A helical minibinder against a bacterial cytochrome

The starting design was an 82-residue minibinder that rested its second and third helices against a largely helical site on a bacterial cytochrome. Its first helix lay away from the interface. All structures and effects described here came from computation, and none was measured by experiment.

Target sequence: MAKTLIAVIGAGEGADIASMALAEALGKAIAEQGWILVTGGRNVGIMEAVHRGAKQIPDSVTVGILPSRNTPASPFVDIPIVTDMGNARNNVIVLSAKVIIACGDGGPGTVSEIALALKSEKPVILLGASQAFIHFFQSLGKERIFVASSPEHAIELVKQWIKNQK

Starting binder: SKAKEAKDELMEKYADFIDEVEEKIEEHPNDEKYDDVLDAAEVLLEILADVNEEDAEETIESLEEMLEILKEHVEELDEENQ

On the binder's second helix, D36 and D39 hydrogen-bonded to target N87, A40 sat against P108 and S112, and E46 formed a salt bridge with K119. The third helix covered target V111, F136, S139 and L140 and reached back to P108. Throughout, residues numbered 87 or higher belong to the target, and lower numbers to the binder. Each candidate was made from the current lead and compared with it, beginning with the starting design.

The first candidate was D35E+D39L+H73K. Binder D35 had only grazed target N87, D39 had hydrogen-bonded to it, and H73 had lain against P108. The candidate underperformed in silico. E35 and K73 behaved much like their predecessors, while L39 leaned on N87 and S112 without a hydrogen bond. Leaving the target's amide without this polar partner was the likeliest cost.

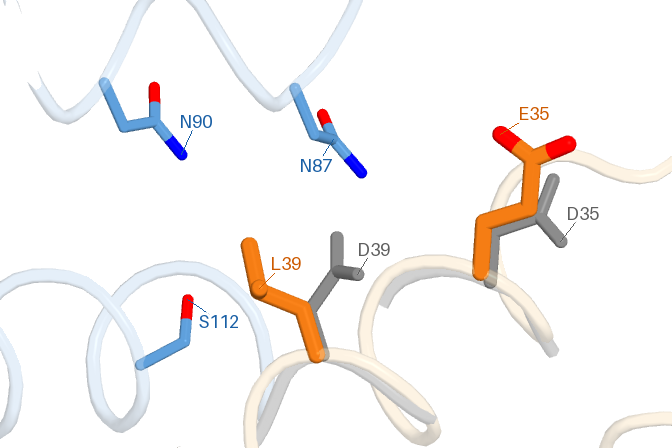
D39L and D35E beside target N87, N90 and S112, with old side chains in gray, new ones in orange and target residues in blue. The close-ups each come from a single predicted structure, whose polar contacts are dashed; the description keeps to bonds found in a majority of the models.

In I47Q+S62V+M66I, the isoleucine had touched target A115, K119 and L140, the serine had met F136 and hydrogen-bonded to S139, and the methionine had covered V111 and F136. Predicted binding was far weaker. The binder could not be placed reliably, so any explanation was conjecture, although the set both removed a hydroxyl and put a polar amide in a mostly nonpolar spot.

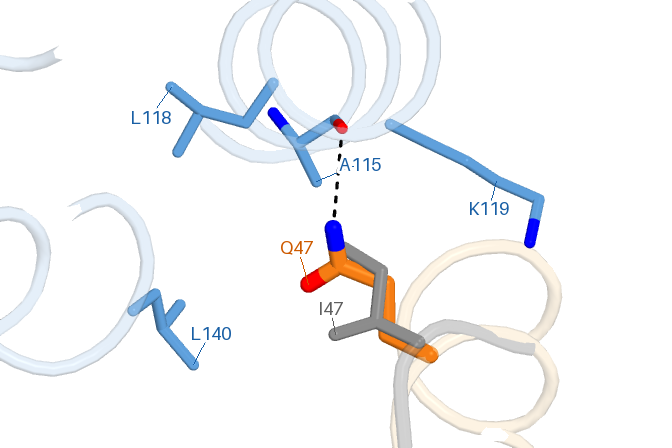
I47Q among target A115, L118, K119 and L140.

S62N+M66L+L70F revisited the serine and methionine beside target F136 and also replaced a leucine resting on P108. The modelled interface deteriorated sharply. N62 kept the hydrogen bond to S139 and F70 stayed on P108, but L66 no longer reached V111. Elsewhere, binder I47 lost L140 and V43 gained L116. The shorter reach of leucine and the bulk of phenylalanine may together have shifted the helices.

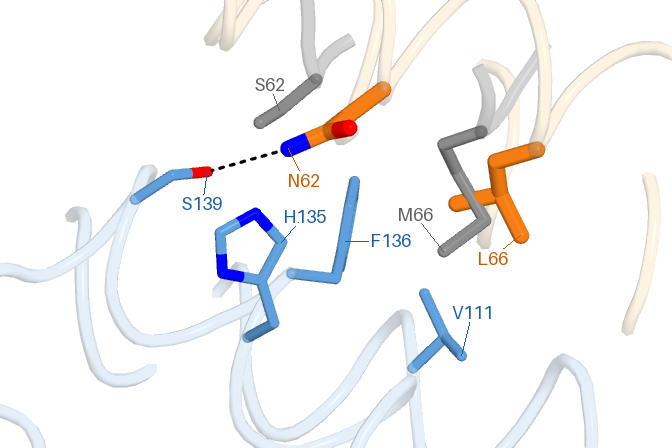
S62N and M66L near target V111, H135, F136 and S139.

Next came D39T+A40L+E46Q, at the aspartate bonded to target N87, the alanine against P108 and S112, and the glutamate paired with K119. The combination was predicted to be severely damaging. No dependable arrangement of the complex emerged. Leucine may have been too large for the space alanine occupied, but two acidic groups had disappeared as well.

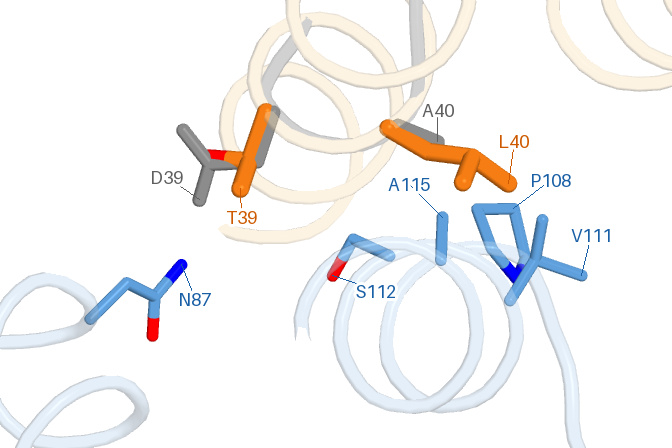
A40L and D39T, overlaid on the lead's pose, with target N87, P108, V111, S112 and A115.

D39E+A40V+E46D changed the same contacts with target N87, P108, S112 and K119 while conserving both charges. It was expected to reduce affinity greatly. Again the binder's placement was uncertain. Charge alone was evidently insufficient, perhaps because the acids needed their original lengths or because even valine crowded position 40.

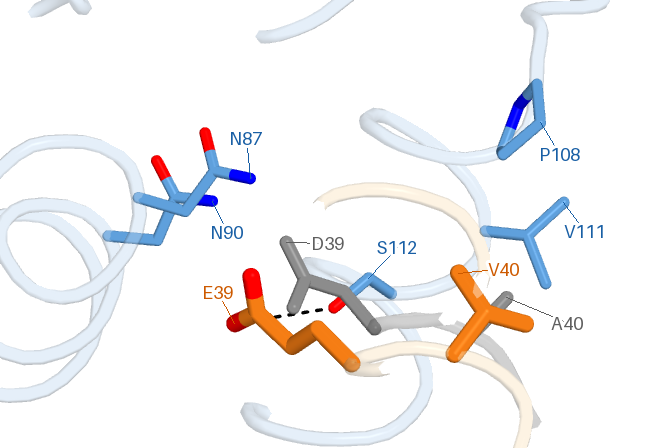
A40V and D39E with target N87, N90, P108, V111 and S112.

In V43L+T59I+S62V, the old valine had touched target A115, the threonine had hydrogen-bonded to the backbone of S139, and the serine had bonded to S139 beside F136. This candidate underperformed badly in silico. L43 moved to S112 and L116, I59 only brushed S139 and L140, and V62 kept just the F136 contact. S139 had lost its hydrogen-bonding partners with little nonpolar contact in return, a plausible source of the decline.

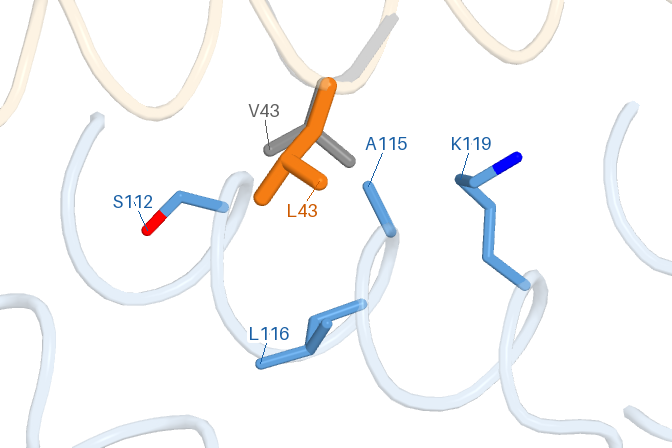
V43L beside target S112, A115, L116 and K119.

A3V+K13R+I47F combined two first-helix positions away from the target with the isoleucine against A115, K119 and L140. Predicted binding was weaker. F47 exchanged A115 for L118, and binder D36 lost contact with P108. As the only interface replacement, the phenylalanine was the main suspect, its ring perhaps fitting poorly where isoleucine had nestled against A115.

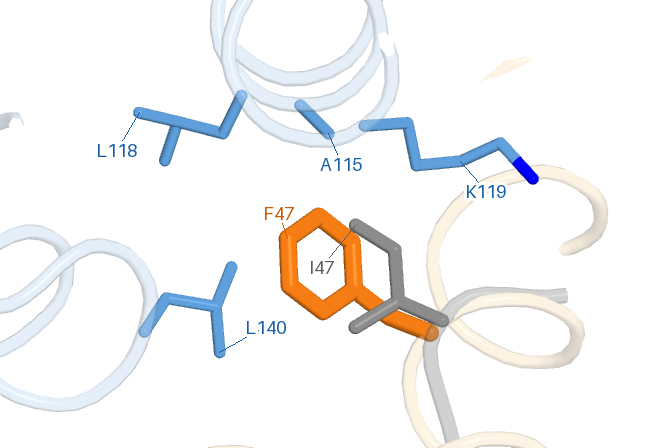
I47F among target A115, L118, K119 and L140.

D8Q+I25V+V43N likewise changed two residues without steady target contacts, together with the valine on target A115. The modelled interface improved, and this candidate became the current lead. N43 hydrogen-bonded to the backbone and side chain of S112 and to K119, while binder L44 took up the contact with A115. An amide can both donate and accept hydrogen bonds, so it probably satisfied polar groups that valine could not, although its effect was not tested alone.

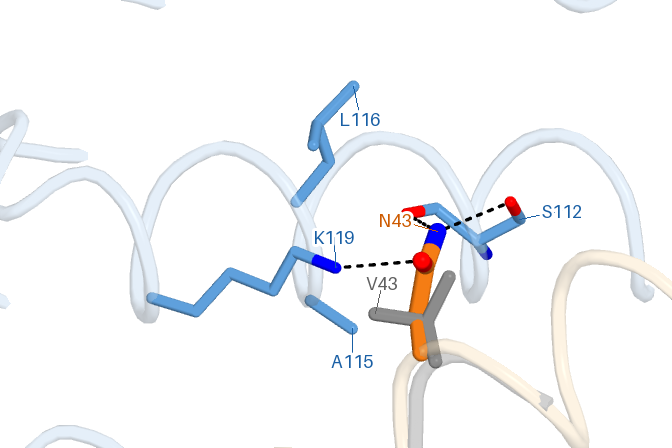
V43N beside target S112, A115, L116 and K119.

D35E+E58Q+L63M altered the aspartate at the fringe of target N87, a glutamate against S139 and a leucine on F136 and L140. It was predicted to be tolerated, with essentially no change, and was not carried forward. E35 drew closer to N87, Q58 hydrogen-bonded to H135, and binder L44 gained F136. However, M63 lost F136 and S62 lost its bond to S139, so gains and losses apparently balanced.

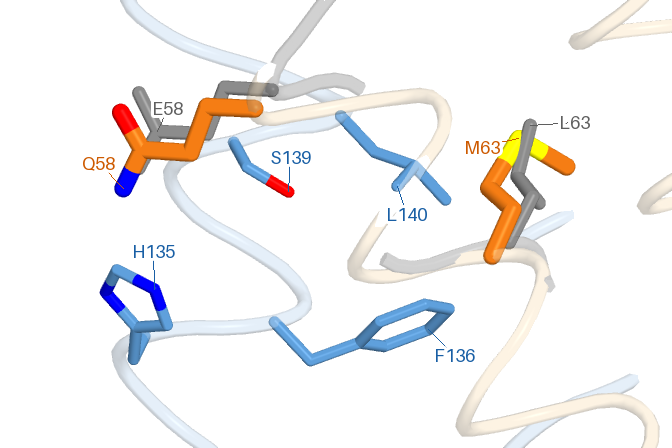
L63M and E58Q near target H135, F136, S139 and L140.

L44I+M66L+H73V replaced the residues touching target A115, the V111 and F136 pair, and P108, respectively. Predicted binding fell steeply. With no trustworthy model of the complex, the cause could not be located. Leucine at 66 had now appeared in two poor candidates, though isoleucine and valine, which branch near the backbone, could also have disturbed the helices.

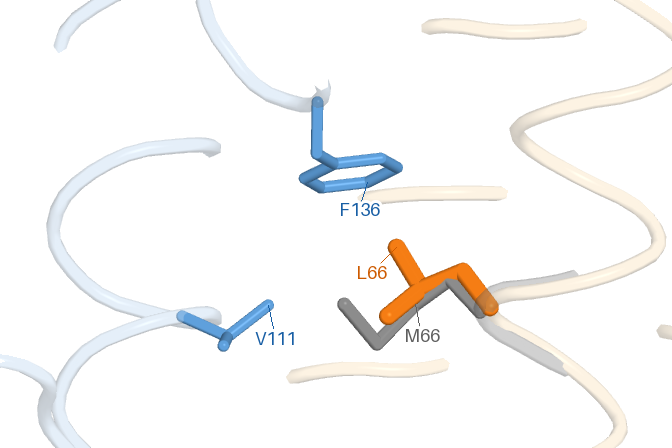
M66L, overlaid on the lead's pose, with target V111 and F136.

In D36N+N43D+L63V, the aspartate had bonded to target N87 beside P108 and G109, the asparagine to S112 and K119, and the leucine had covered F136 and L140. The set was expected to reduce affinity, and the lead stood. N36 preserved its contacts. D43 touched L116 and bonded to the S112 side chain but not to its backbone or K119, consistent with the loss of the amide donor. The shorter V63 scarcely reached its partners, and binder A40 and M66 lost S112 and V111, so the cost was probably shared.

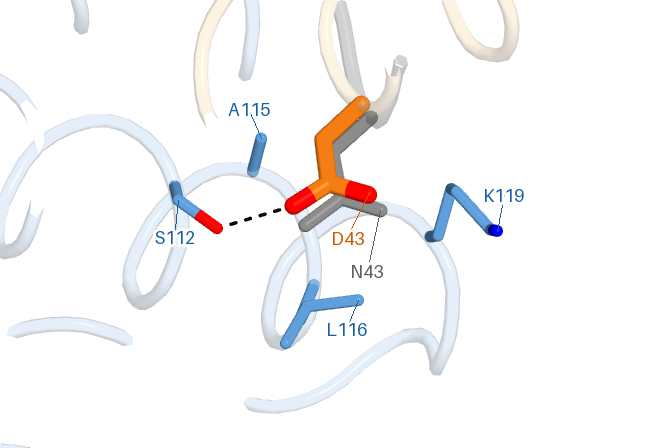
N43D beside target S112, A115, L116 and K119.

D35A+D39L+M66F changed the two aspartates that skimmed and hydrogen-bonded to target N87, along with the methionine on V111 and F136. The modelled interface deteriorated markedly. F66 retained both partners, and binder L44 shifted from A115 to F136. L39 again touched N87 without bonding to it, which pointed toward the missing aspartate, though the ring could not be cleared of blame.

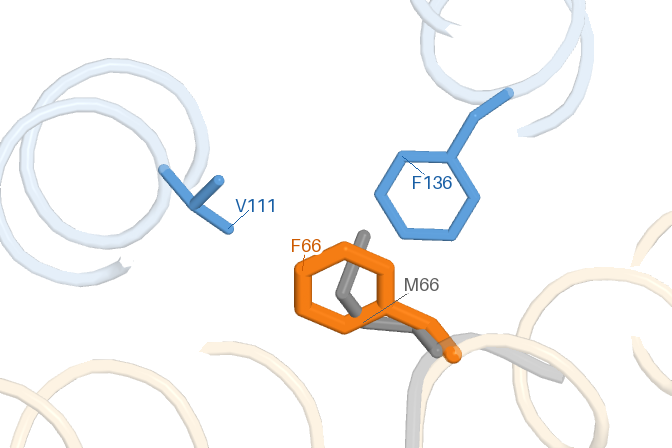
M66F against target V111 and F136.

N43V+I47F+M66E replaced the asparagine bonded to target S112 and K119, the isoleucine on A115 and L140, and the methionine over V111 and F136. It underperformed the current lead in silico. V43 returned to A115 without hydrogen bonds, F47 again turned toward L118, and E66 lost V111. Each change could have contributed, including the placement of a charge against a nonpolar patch.

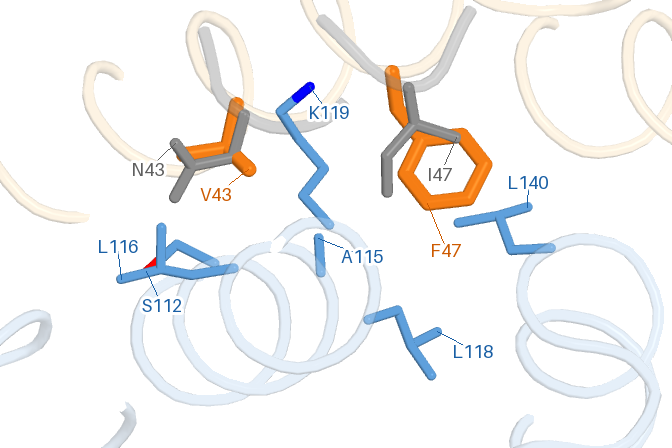
I47F and N43V with target S112, A115, L116, L118, K119 and L140.

D35H+D36Q+E46Q involved the aspartate that grazed target N87, its neighbour that bonded to N87, and the glutamate paired with K119. Predicted binding was much weaker. H35 remained marginal, Q36 kept P108 and G109 but lost N87, and Q46 made a neutral hydrogen bond in place of the salt bridge. Since asparagine at 36 had kept the N87 bond, glutamine was probably too long, and removing three acids may also have reduced electrostatic attraction.

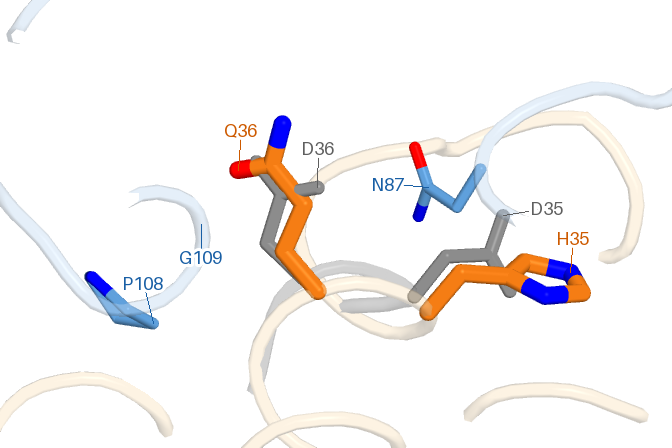
D36Q and D35H near target N87, P108 and G109.

E9A+N43L+S62V joined a position off the interface to the asparagine bonded to target S112 and K119 and the serine bonded to S139. These replacements were predicted to be damaging. L43 touched S112, L116 and K119, and V62 touched F136 and S139, but neither side chain could hydrogen-bond. Binder E58 gained a bond to S139, which seemingly did not make up for covering polar groups with hydrocarbon.

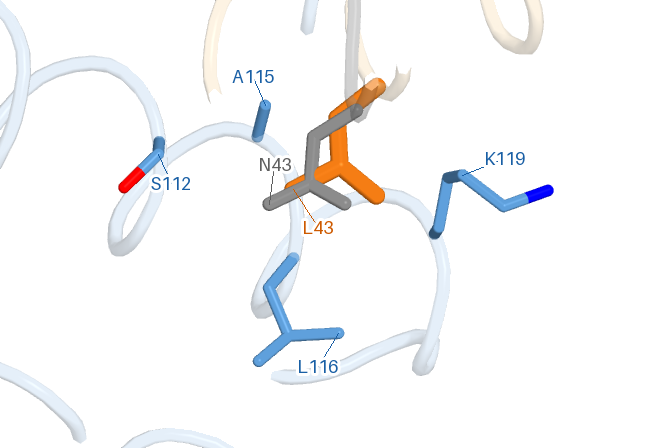
N43L beside target S112, A115, L116 and K119.

In T59V+M66Y+E76G, the threonine had bonded to the backbone of target S139 and touched L140, the methionine had covered V111 and F136, and the glutamate had made no steady contact. This candidate outperformed the current lead in silico and replaced it. V59 kept L140 without the hydrogen bond, Y66 spanned V111 and F136, and binder L44 moved from A115 to F136. Binder A40 lost V111, and N43 kept its backbone bond to S112 but not the side-chain one. A broad ring may have filled the nonpolar patch better, yet phenylalanine had made the same contacts in a poor candidate, and none of these replacements was isolated.

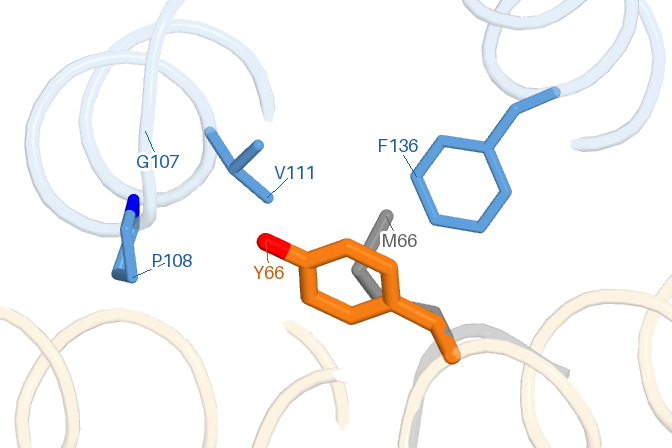
M66Y with target G107, P108, V111 and F136.

A40F+E46A+E58D changed the alanine against target P108 and S112, the glutamate paired with K119, and the glutamate beside S139. A large loss of affinity was predicted, and the lead was kept. The binder found no reliable placement. Crowding at 40 and removal of the salt bridge were both plausible causes, and they could not be separated because every enlargement of A40 had come with a replacement of E46.

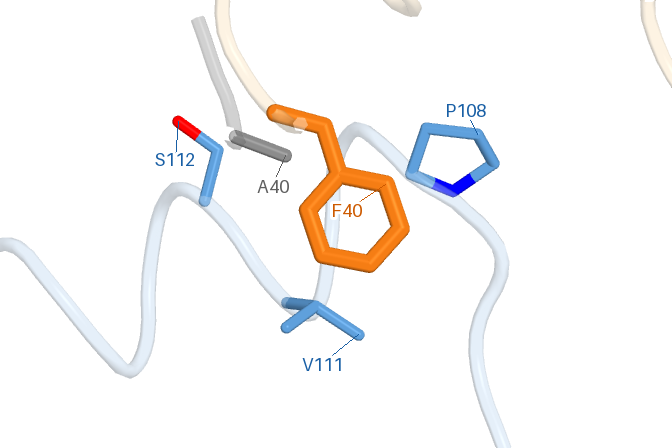
A40F beside target P108, V111 and S112.

E9A+E23A+D35Q altered two first-helix residues clear of the target and the aspartate at the edge of N87. Predicted binding was about the same, so the lead was unchanged. The alanines made no steady contacts and Q35 still only skimmed N87, suggesting that these acids contributed little to recognition.

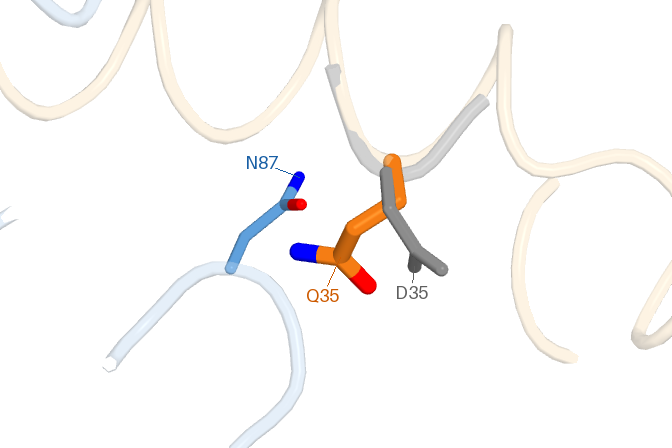
D35Q beside target N87.

The best design overall carried D8Q+I25V+V43N+T59V+M66Y+E76G. It outperformed the starting design in silico, and its interface was modelled with confidence.

Final binder: SKAKEAKQELMEKYADFIDEVEEKVEEHPNDEKYDDVLDAAENLLEILADVNEEDAEEVIESLEEYLEILKEHVEGLDEENQ

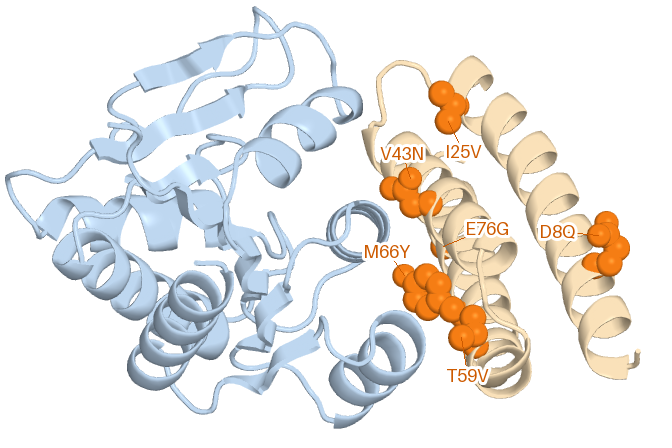
The final complex, with the target in pale blue, the binder in pale orange and side chains that differ from the start as orange spheres.

Although the replacements were always tested in groups, the predictions favored a consistent pattern. On the binder's second helix, they favored aspartates at 36 and 39 for target N87, a small alanine at 40 against P108 and S112, asparagine at 43 for the S112 backbone, and glutamate at 46 for K119. The nonpolar surface formed by target V111, A115, F136 and L140 was best matched by binder L44, I47, V59, L63 and Y66, with S62 supplying a hydroxyl to S139 and V37, L70 and H73 enclosing P108.

The predictions disfavored candidates with a larger residue at 40, a hydrocarbon side chain at 39 or 62, leucine or aspartate at 43, a shortened or neutral residue at 46, phenylalanine or glutamine at 47, or a branched aliphatic or charged residue at 66. Position 35 and the tested first-helix positions appeared to leave the most freedom.